Mutating an antibody Fv against a GIY-YIG domain protein

The binder covered a largely helical surface of a GIY-YIG domain-containing protein from Flavobacteriaceae, together with adjoining loops and a little of one strand. Much of this surface was charged or polar, with scattered nonpolar side chains available for packing. All structures and binding effects described here were inferred by computation, and none was measured.

Target sequence: MIQNPVFTIKKFDFDSSLVDEFNNIHYVKDLWPIVYILSDGNVNEAYIGETTDAYARMSSHLKNNIKNKLTAIHLISSEKFNKSATLDIESNLIKYISGDGQYKLINGNIGLV

Starting Fv: VH: EVQLEQSGAELMKPGASVKISCKATGYTFTNNPIEWIKQRPGHSLEWIGEIFPKDGESYYNEKVKGKVTFTADASSNTAYMQLSSLTSEDSAVYYCARRSFKDDYWGQGTTLTVSS VL: DIELTQSPATLSVTPGDSVSLSCRASQSISSLLHWYQQKSHESPRLLIKYAKRLISGIPSRFSGSGSGTDFTLSINSVETEDFGVYFCQQDYAYPLTFGGGTKLDIK

Modelled complex:
Amino acid sequence: MIQNPVFTIKKFDFDSSLVDEFNNIHYVKDLWPIVYILSDGNVNEAYIGETTDAYARMSSHLKNNIKNKLTAIHLISSEKFNKSATLDIESNLIKYISGDGQYKLINGNIGLV
Amino acid sequence: EVQLEQSGAELMKPGASVKISCKATGYTFTNNPIEWIKQRPGHSLEWIGEIFPKDGESYYNEKVKGKVTFTADASSNTAYMQLSSLTSEDSAVYYCARRSFKDDYWGQGTTLTVSS
Amino acid sequence: DIELTQSPATLSVTPGDSVSLSCRASQSISSLLHWYQQKSHESPRLLIKYAKRLISGIPSRFSGSGSGTDFTLSINSVETEDFGVYFCQQDYAYPLTFGGGTKLDIK
């Protein structure tokens, strides 16, 4: 069995200040594949996705009238990520969080494998 | 190298419909939105809208409501913009552009001429 | 809609001069402002992203400044290749909007 995979999770406020935060993150600037969770603990809603351009995707979400109500973002990254891995992680997180039931997913057209 | 290649110039009659294509290479097509921009001769750039090819989510300038439809075909890495009920006001150069955090890339433009 | 007002409309300069181009937003847009150059019969070319970030491959004589509502594109020691029209564009809210442009003429 592989030891604990090396990955990082970073949390930020989900607002227009993200551009400044993301300028300091190598894997965002390098367009590396990542998984993200938008959430709001006050209303227990979340959105799960994957992208190689985190800020371009977050910029669109900040303009979206449904998703811009969310207040936090978690970025999940690893040196071992590729597009196939991030799509798989996205799908499994969607299944896990839906099954857990503590958060309402607002994913519309989710990309299940 | 990211490249966006647009379909060729179009000469159309009023009332017709036209579909302009934008083929993307050099990146994963589903990761970034495609912007559509209009420029009439001697005028500034006008944002028409954008499409996210991953799920087809689209955002339109209210000024083009009912005129424009975006689609994307992930199997061919191509985005499309359809303009309907053409008038002389639709005569312009139309650009597609891929926006990213790092850089932007623009297509070469497609000239549309609508004349009777 | 967020309006971007660019001034001056036209600027005529001699190569070697330094110039500043203004873009003013009708409301605060944070630093979500981009600058483009367009030459005759060409696609726009991105120069500056997010008010201040110089794009790779753009000469260092170009710089951007500002935040909120007032933004500036500066060109130190203008070269003949810099003539064209310069547009600002906001990325803060839908619809995305462009300024009216500043034409830089080189004598």
């Amino acid at each position: 069995m592989i030891q604990n995979p090396v990955f990082t999770i970073k949390k930020f406020d989900f607002d227009s200040s993200l551009v400044d935060e993301f300028n300091n993150i190598h894997y965002v600037k390098d367009l590396w594949p990542i998984v993200y969770i938008l959430s709001d603990g006050n209303v227990n809603e979340a959105y799960i996705g994957e992208t190689t351009d985190a800020y371009a995707r977050m910029s669109s979400h900040l303009k979206n009238n449904i998703k811009n109500k969310l207040t936090a973002i978690h970025l999940i990254s690893s040196e071992k990520f590729n597009k196939s891995a991030t799509l798989d992680i996205e799908s499994n997180l969607i299944k896990y969080i839906s099954g857990d039931g503590q958060y309402k997913l607002i994913n519309g057209n989710i990309g299940l494998v | 190298e990211v490249q966006l290649e647009q379909s060729g110039a179009e000469l159309m009659k009023p009332g017709a419909s036209v579909k302009i294509s934008c083929k993307a290479t050099g990146y994963t097509f589903t990761n970034n939105p495609i912007e559509w921009i209009k420029q009439r001769p001697g005028h500034s750039l006008e944002w028409i809208g954008e499409i996210f090819p991953k799920d087809g989510e689209s955002y339109y300038n209210e000024k083009v409501k009912g005129k424009v439809t975006f689609t994307a075909d992930a199997s061919s890495n191509t985005a499309y913009m359809q303009l309907s009920s053409l008038t002389s006001e639709d005569s312009a150069v139309y650009y597609c552009a891929r926006r990213s955090f790092k850089d932007d890339y623009w297509g070469q433009g497609t000239t549309l001429t609508v004349s009777s | 809609d967020i309006e971007l007002t660019q001034s001056p409309a036209t600027l005529s300069v001699t190569p070697g001069d330094s110039v500043s181009l203004s873009c003013r937003a009708s409301q605060s847009i944070s630093s979500l402002l981009h600058w483009y150059q367009q030459k005759s019969h060409e696609s726009p070319r991105l120069l500056i992203k997010y008010a201040k970030r110089l794009i790779s491959g753009i000469p260092s004589r170009f710089s951007g400044s500002g935040s909120g509502t007032d933004f500036t594109l500066s060109i130190n020691s203008v070269e003949t290749e810099d003539f064209g029209v310069y547009f600002c564009q906001q990325d803060y809210a839908y619809p995305l909007t462009f300024g009216g442009g500043t034409k830089l003429d080189i004598k």

Binder residues are marked HC (heavy chain) or LC (light chain) and numbered sequentially along each chain, not by an antibody convention. At the start, HC Asn31 and Asn32 made hydrogen bonds to the target, HC Lys54 and LC Asp91 were among the residues forming salt bridges, and HC Phe52 and Phe101 supplied aromatic packing. Each step applied one mutation to the best design so far, the incumbent.

Step 1. HC Phe52Trp improved predicted target engagement relative to the starting design. In CDR-H2, phenylalanine had rested against target Arg57 and Ser60. Tryptophan kept both contacts, reached target Ala56 and hydrogen-bonded to Ser60. Elsewhere, HC Tyr59 gained packing on target Asn64, while HC Phe101 lost it on target Asn23. The larger ring, with its NH donor, probably suited this partly polar patch. The mutation was carried forward.

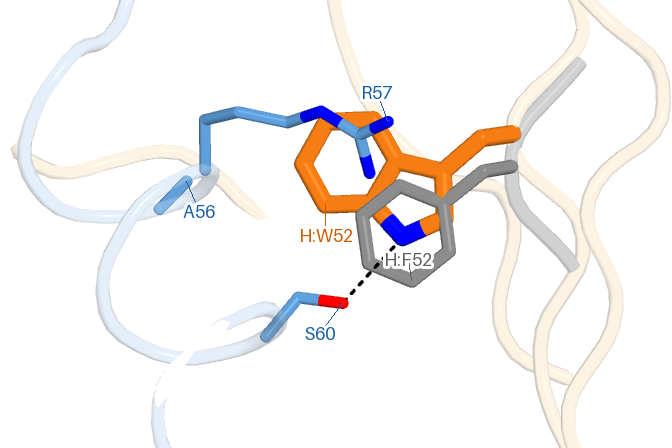
HC Phe52Trp, with the old side chain in gray, the new one in orange, and target Ala56, Arg57 and Ser60 in blue. The close-ups each come from a single predicted structure, whose polar contacts are dashed; some don't hold up in repeat predictions, and the text doesn't count them.

Step 2. HC Arg99Leu seemed to hurt modelled binding and was dropped. This CDR-H3 arginine had sat near the like charge of target Lys63. Leucine removed that pairing but only grazed target Asp53, and the salt bridge from LC Asp91 to Lys63 disappeared. Losing the bridge may have outweighed any relief from repulsion.

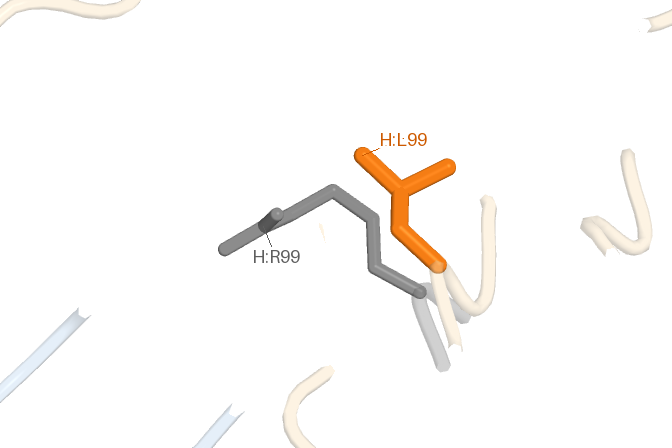
HC Arg99Leu, with no target residue near enough to be drawn.

Step 3. The computed outcome for HC Trp52Glu was a large loss against the incumbent. Glutamate formed a salt bridge with target Arg57 and kept a hydrogen bond to target Ser60, which also gained one from HC Glu50. However, the ring's packing vanished, as did the bridge from HC Glu57 to Arg57 and the bond from LC Tyr94 to Ser60. The polar contacts had in effect changed partners, apparently leaving nothing to repay the lost packing. Tryptophan stayed.

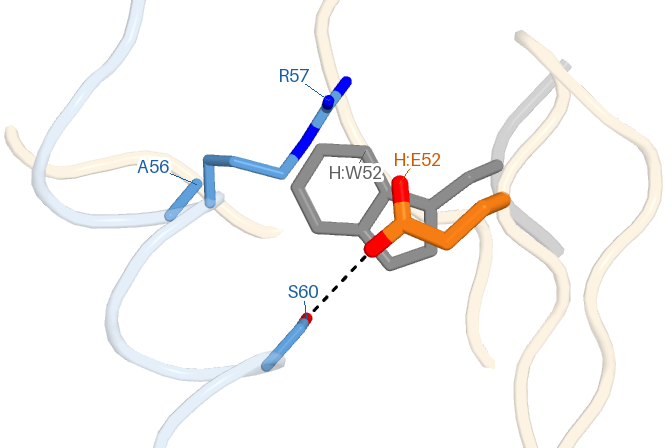
HC Trp52Glu beside target Ala56, Arg57 and Ser60.

Step 4. With LC Tyr92Ser, predicted binding held about steady, and the incumbent stood. The CDR-L3 tyrosine had only brushed target Ser16 and Lys63, and serine kept a marginal contact with the latter. This ring seemed to contribute little.

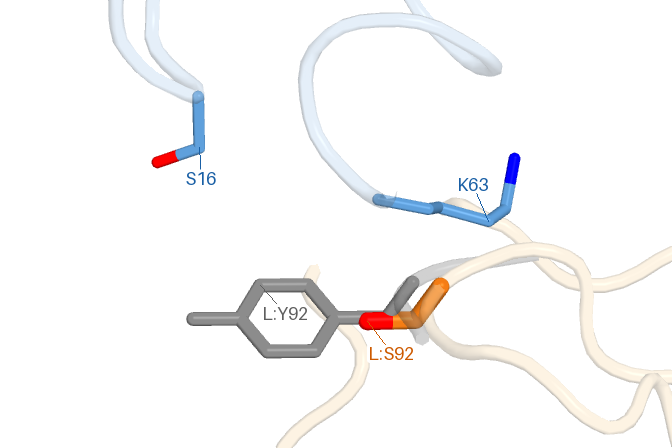
LC Tyr92Ser near target Ser16 and Lys63.

Step 5. LC Tyr50Asn was estimated to boost binding and entered the incumbent. In CDR-L2, tyrosine had packed against target Tyr55. Asparagine retained that packing, added a hydrogen bond to the same residue and contacted target Val19. The framework residue LC Lys49 also settled against Tyr55, although HC Tyr59 lost its packing on target Asn64. The compact amide may have allowed a closer fit around the target's ring.

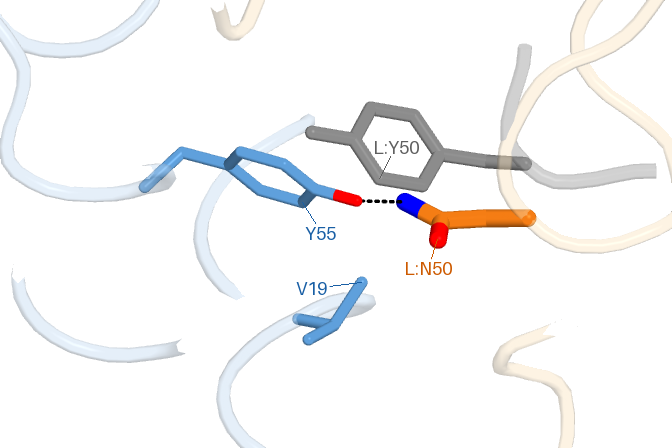
LC Tyr50Asn with target Val19 and Tyr55.

Step 6. HC Phe101Arg left the modelled hold on the target far looser and was rejected. Like phenylalanine, arginine at this CDR-H3 position lay against target Lys29 and Tyr55 and made a backbone hydrogen bond to target Asp53. It even added a bond to target Asn23. Yet HC Ser100 lost its bond to Asp53, and LC Lys49 and Asn50 both stopped packing on Tyr55. A flexible, charged side chain probably supported these neighbors less well than a rigid ring.

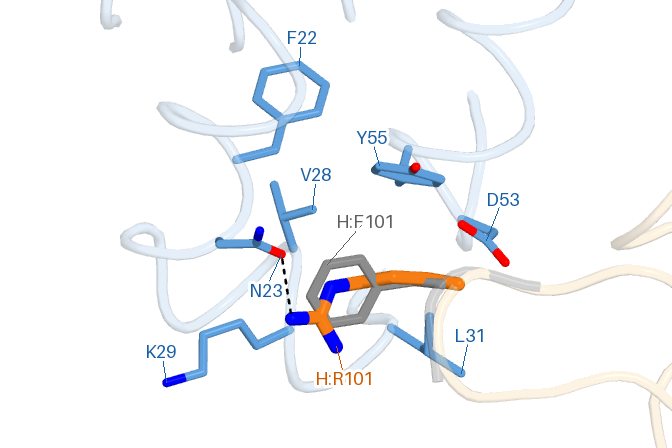
HC Phe101Arg among target residues including Asn23, Lys29, Asp53 and Tyr55.

Step 7. HC Phe101Tyr improved computed engagement relative to the incumbent and was adopted. Tyrosine preserved the packing on target Lys29 and Tyr55 and the backbone bond to target Asp53, while adding a hydrogen bond to target Asn23. LC Ser31 also gained a bond to target Asp20. Since arginine had reached Asn23 too, the likely advantage lay in adding a polar group while keeping the aromatic ring and the contacts around it.

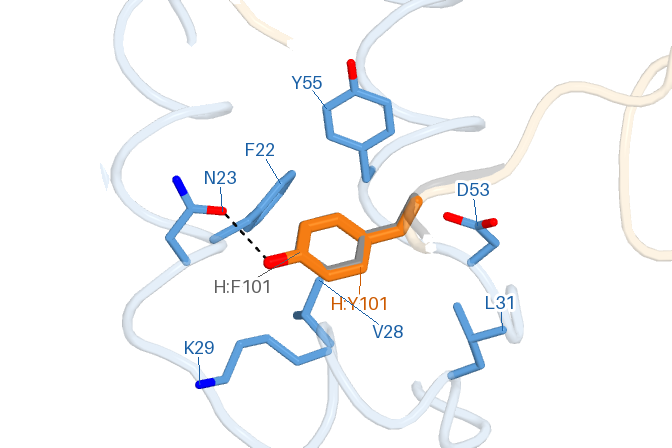
HC Phe101Tyr among target residues including Asn23, Lys29, Asp53 and Tyr55.

Step 8. HC Ser100Lys appeared to hurt predicted binding severely, so serine was retained. The CDR-H3 serine had hydrogen-bonded to target Asp53. Lysine made no salt bridge with that acid and instead lay against target Leu31, which lost its contact with HC Lys102. New links from HC Asp55 to target Arg57 and from HC Glu57 to target Asn64 did not compensate. A short, well-placed hydroxyl seemed to matter more than complementary charge.

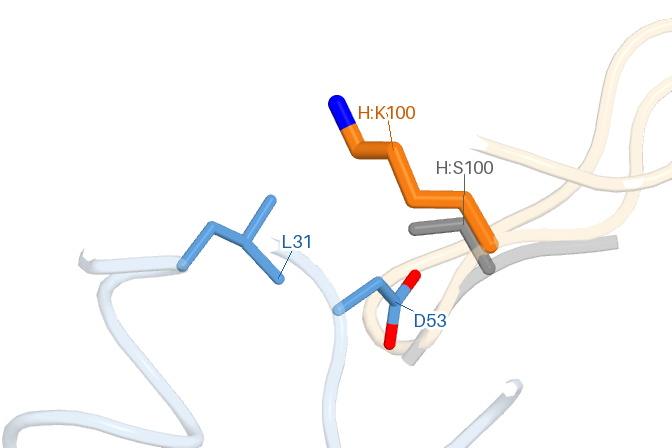
HC Ser100Lys beside target Leu31 and Asp53.

Step 9. The modelled outcome for HC Arg99Pro was a wash, and the incumbent was unchanged. Proline removed the positive charge near target Lys63 and made no lasting target contact. Unlike leucine, it spared the salt bridge from LC Asp91. This suggested that arginine itself was dispensable and that leucine's penalty had come from disturbing a neighbor.

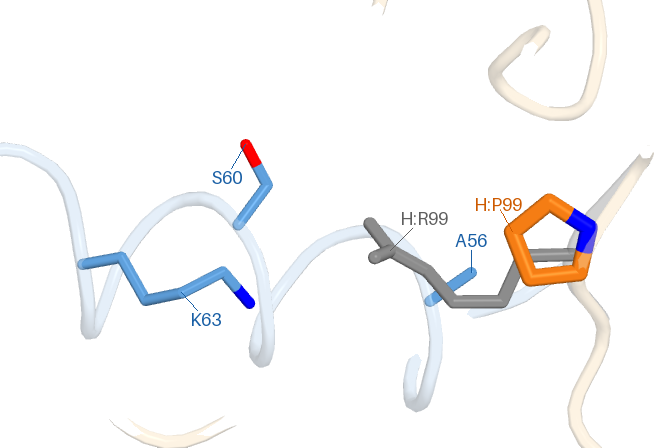
HC Arg99Pro with target Ala56, Ser60 and Lys63.

Step 10. With LC Asp91Gly, computed binding weakened, and aspartate was kept. The salt bridge from this CDR-L3 position to target Lys63 gave way to a backbone hydrogen bond. HC Arg99 no longer lay close to that lysine, HC Asp55 gained a bridge to target Arg57, and HC Glu57 gained a bond to target Asn64. That these changes fell short pointed again to the value of an acid facing Lys63.

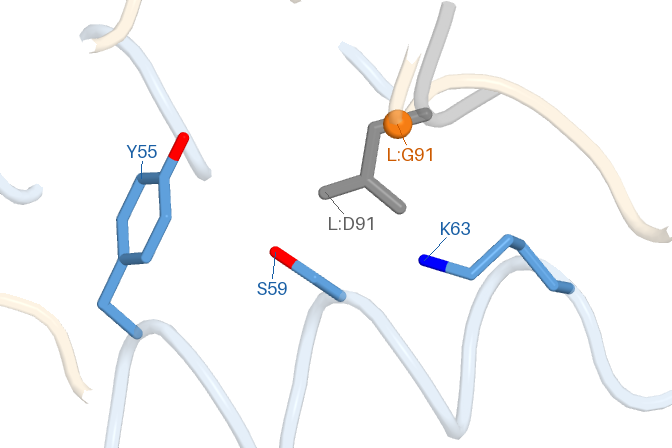
LC Asp91Gly near target Tyr55, Ser59 and Lys63.

Step 11. LC Ser30Gly was estimated to leave binding essentially unchanged and was not adopted. The CDR-L1 serine had made only glancing contact with target Ser16. Glycine had no persistent contact, while LC Tyr92 came to rest against Ser16. The position appeared to be peripheral.

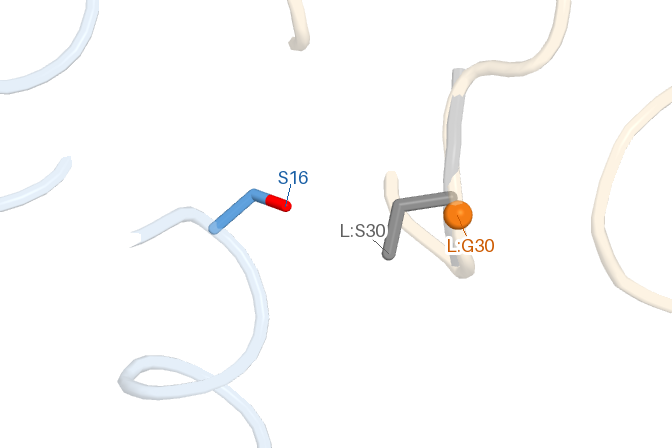
LC Ser30Gly beside target Ser16.

Step 12. HC Lys102Gln left the predicted hold much as it was, and the incumbent remained. Both side chains packed against target Leu31 from CDR-H3, and glutamine added a hydrogen bond to the backbone of target Lys29. The charge therefore seemed unnecessary, and the new bond may merely have replaced one with water.

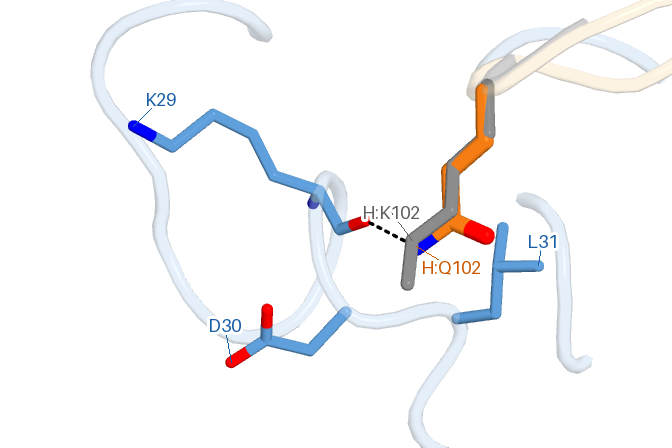
HC Lys102Gln with target Lys29, Asp30 and Leu31.

Step 13. LC Arg53Leu reduced modelled engagement and was discarded. The CDR-L2 arginine had hydrogen-bonded to target Asn23, which leucine scarcely reached. The bond from LC Ser31 to target Asp20 was lost as well. This polar stretch of helix probably favored a long hydrogen-bond donor over a shorter hydrocarbon.

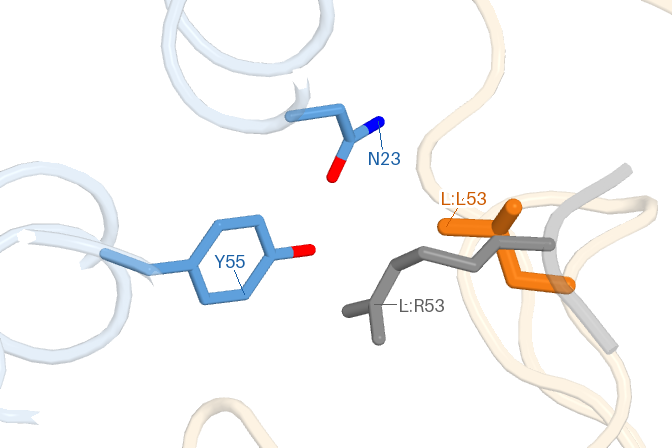
LC Arg53Leu near target Asn23 and Tyr55.

Step 14. LC Tyr92Lys seemed to make no real difference to computed binding and was not carried forward. Lysine replaced faint contacts with target Ser16 and Lys63 by a hydrogen bond to Ser16. Aromatic, small and charged side chains had now fared alike here, suggesting a tolerant position.

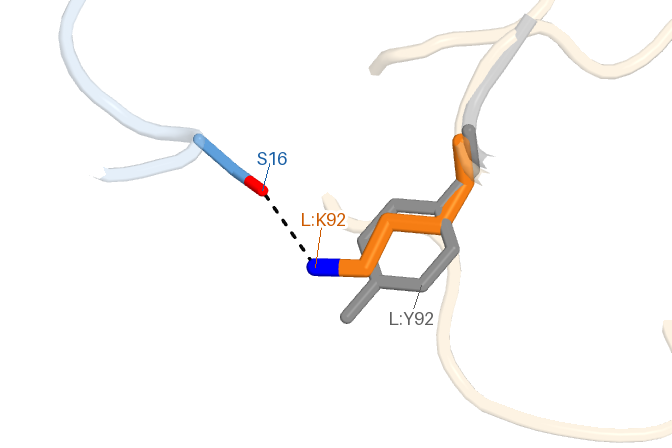
LC Tyr92Lys beside target Ser16.

Step 15. The predicted outcome for HC Asn31Phe was a loss, so asparagine stayed. In CDR-H1, it had hydrogen-bonded to target Thr52 and Lys83 while packing on the threonine. Phenylalanine packed against both but bonded to neither. Added bulk was apparently a poor exchange for an amide between two polar partners.

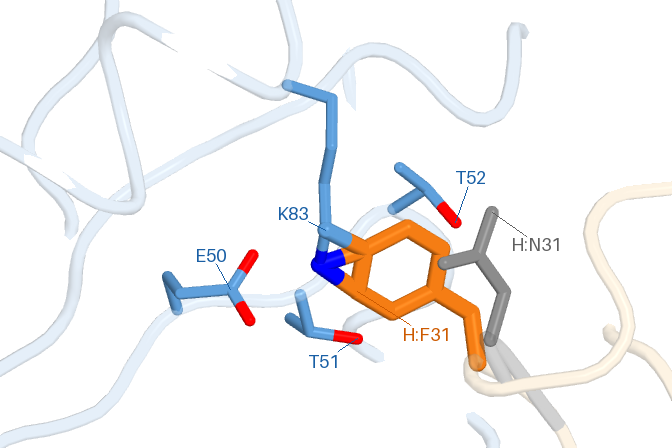
HC Asn31Phe with target Glu50, Thr51, Thr52 and Lys83.

The best design overall was HC Phe52Trp + LC Tyr50Asn + HC Phe101Tyr. It was predicted to bind far better than the starting Fv, and its interface was modelled with confidence.

Final Fv: VH: EVQLEQSGAELMKPGASVKISCKATGYTFTNNPIEWIKQRPGHSLEWIGEIWPKDGESYYNEKVKGKVTFTADASSNTAYMQLSSLTSEDSAVYYCARRSYKDDYWGQGTTLTVSS VL: DIELTQSPATLSVTPGDSVSLSCRASQSISSLLHWYQQKSHESPRLLIKNAKRLISGIPSRFSGSGSGTDFTLSINSVETEDFGVYFCQQDYAYPLTFGGGTKLDIK

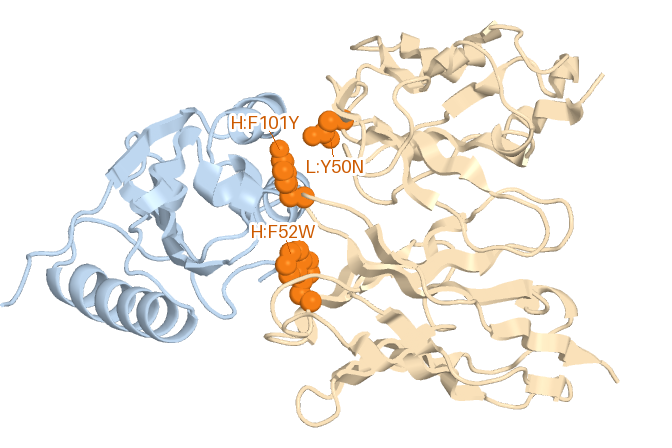
The whole final complex, with the target in pale blue, the binder in pale orange and the side chains that differ from the start as orange spheres.

Against this target, the predictions favored aromatic rings that could also hydrogen-bond at two positions: HC Trp52 against target Ala56, Arg57 and Ser60, and HC Tyr101 against target Lys29 and Tyr55, within reach of Asn23. At LC position 50, beside target Tyr55, they preferred a small amide to a ring. They also favored keeping specific polar partners: HC Ser100 for target Asp53, HC Asn31 for target Thr52 and Lys83, LC Asp91 for target Lys63, and LC Arg53 for target Asn23.

LC positions 30 and 92 and HC position 102 tolerated the replacements tried, without predicted gain, while HC position 99 accepted proline but not leucine. The predictions argued against replacing the key polar side chains with nonpolar ones or glycine. They argued most strongly against the charged residues tried at HC positions 52, 100 and 101, each of which made a new contact at the expense of its neighbors' contacts.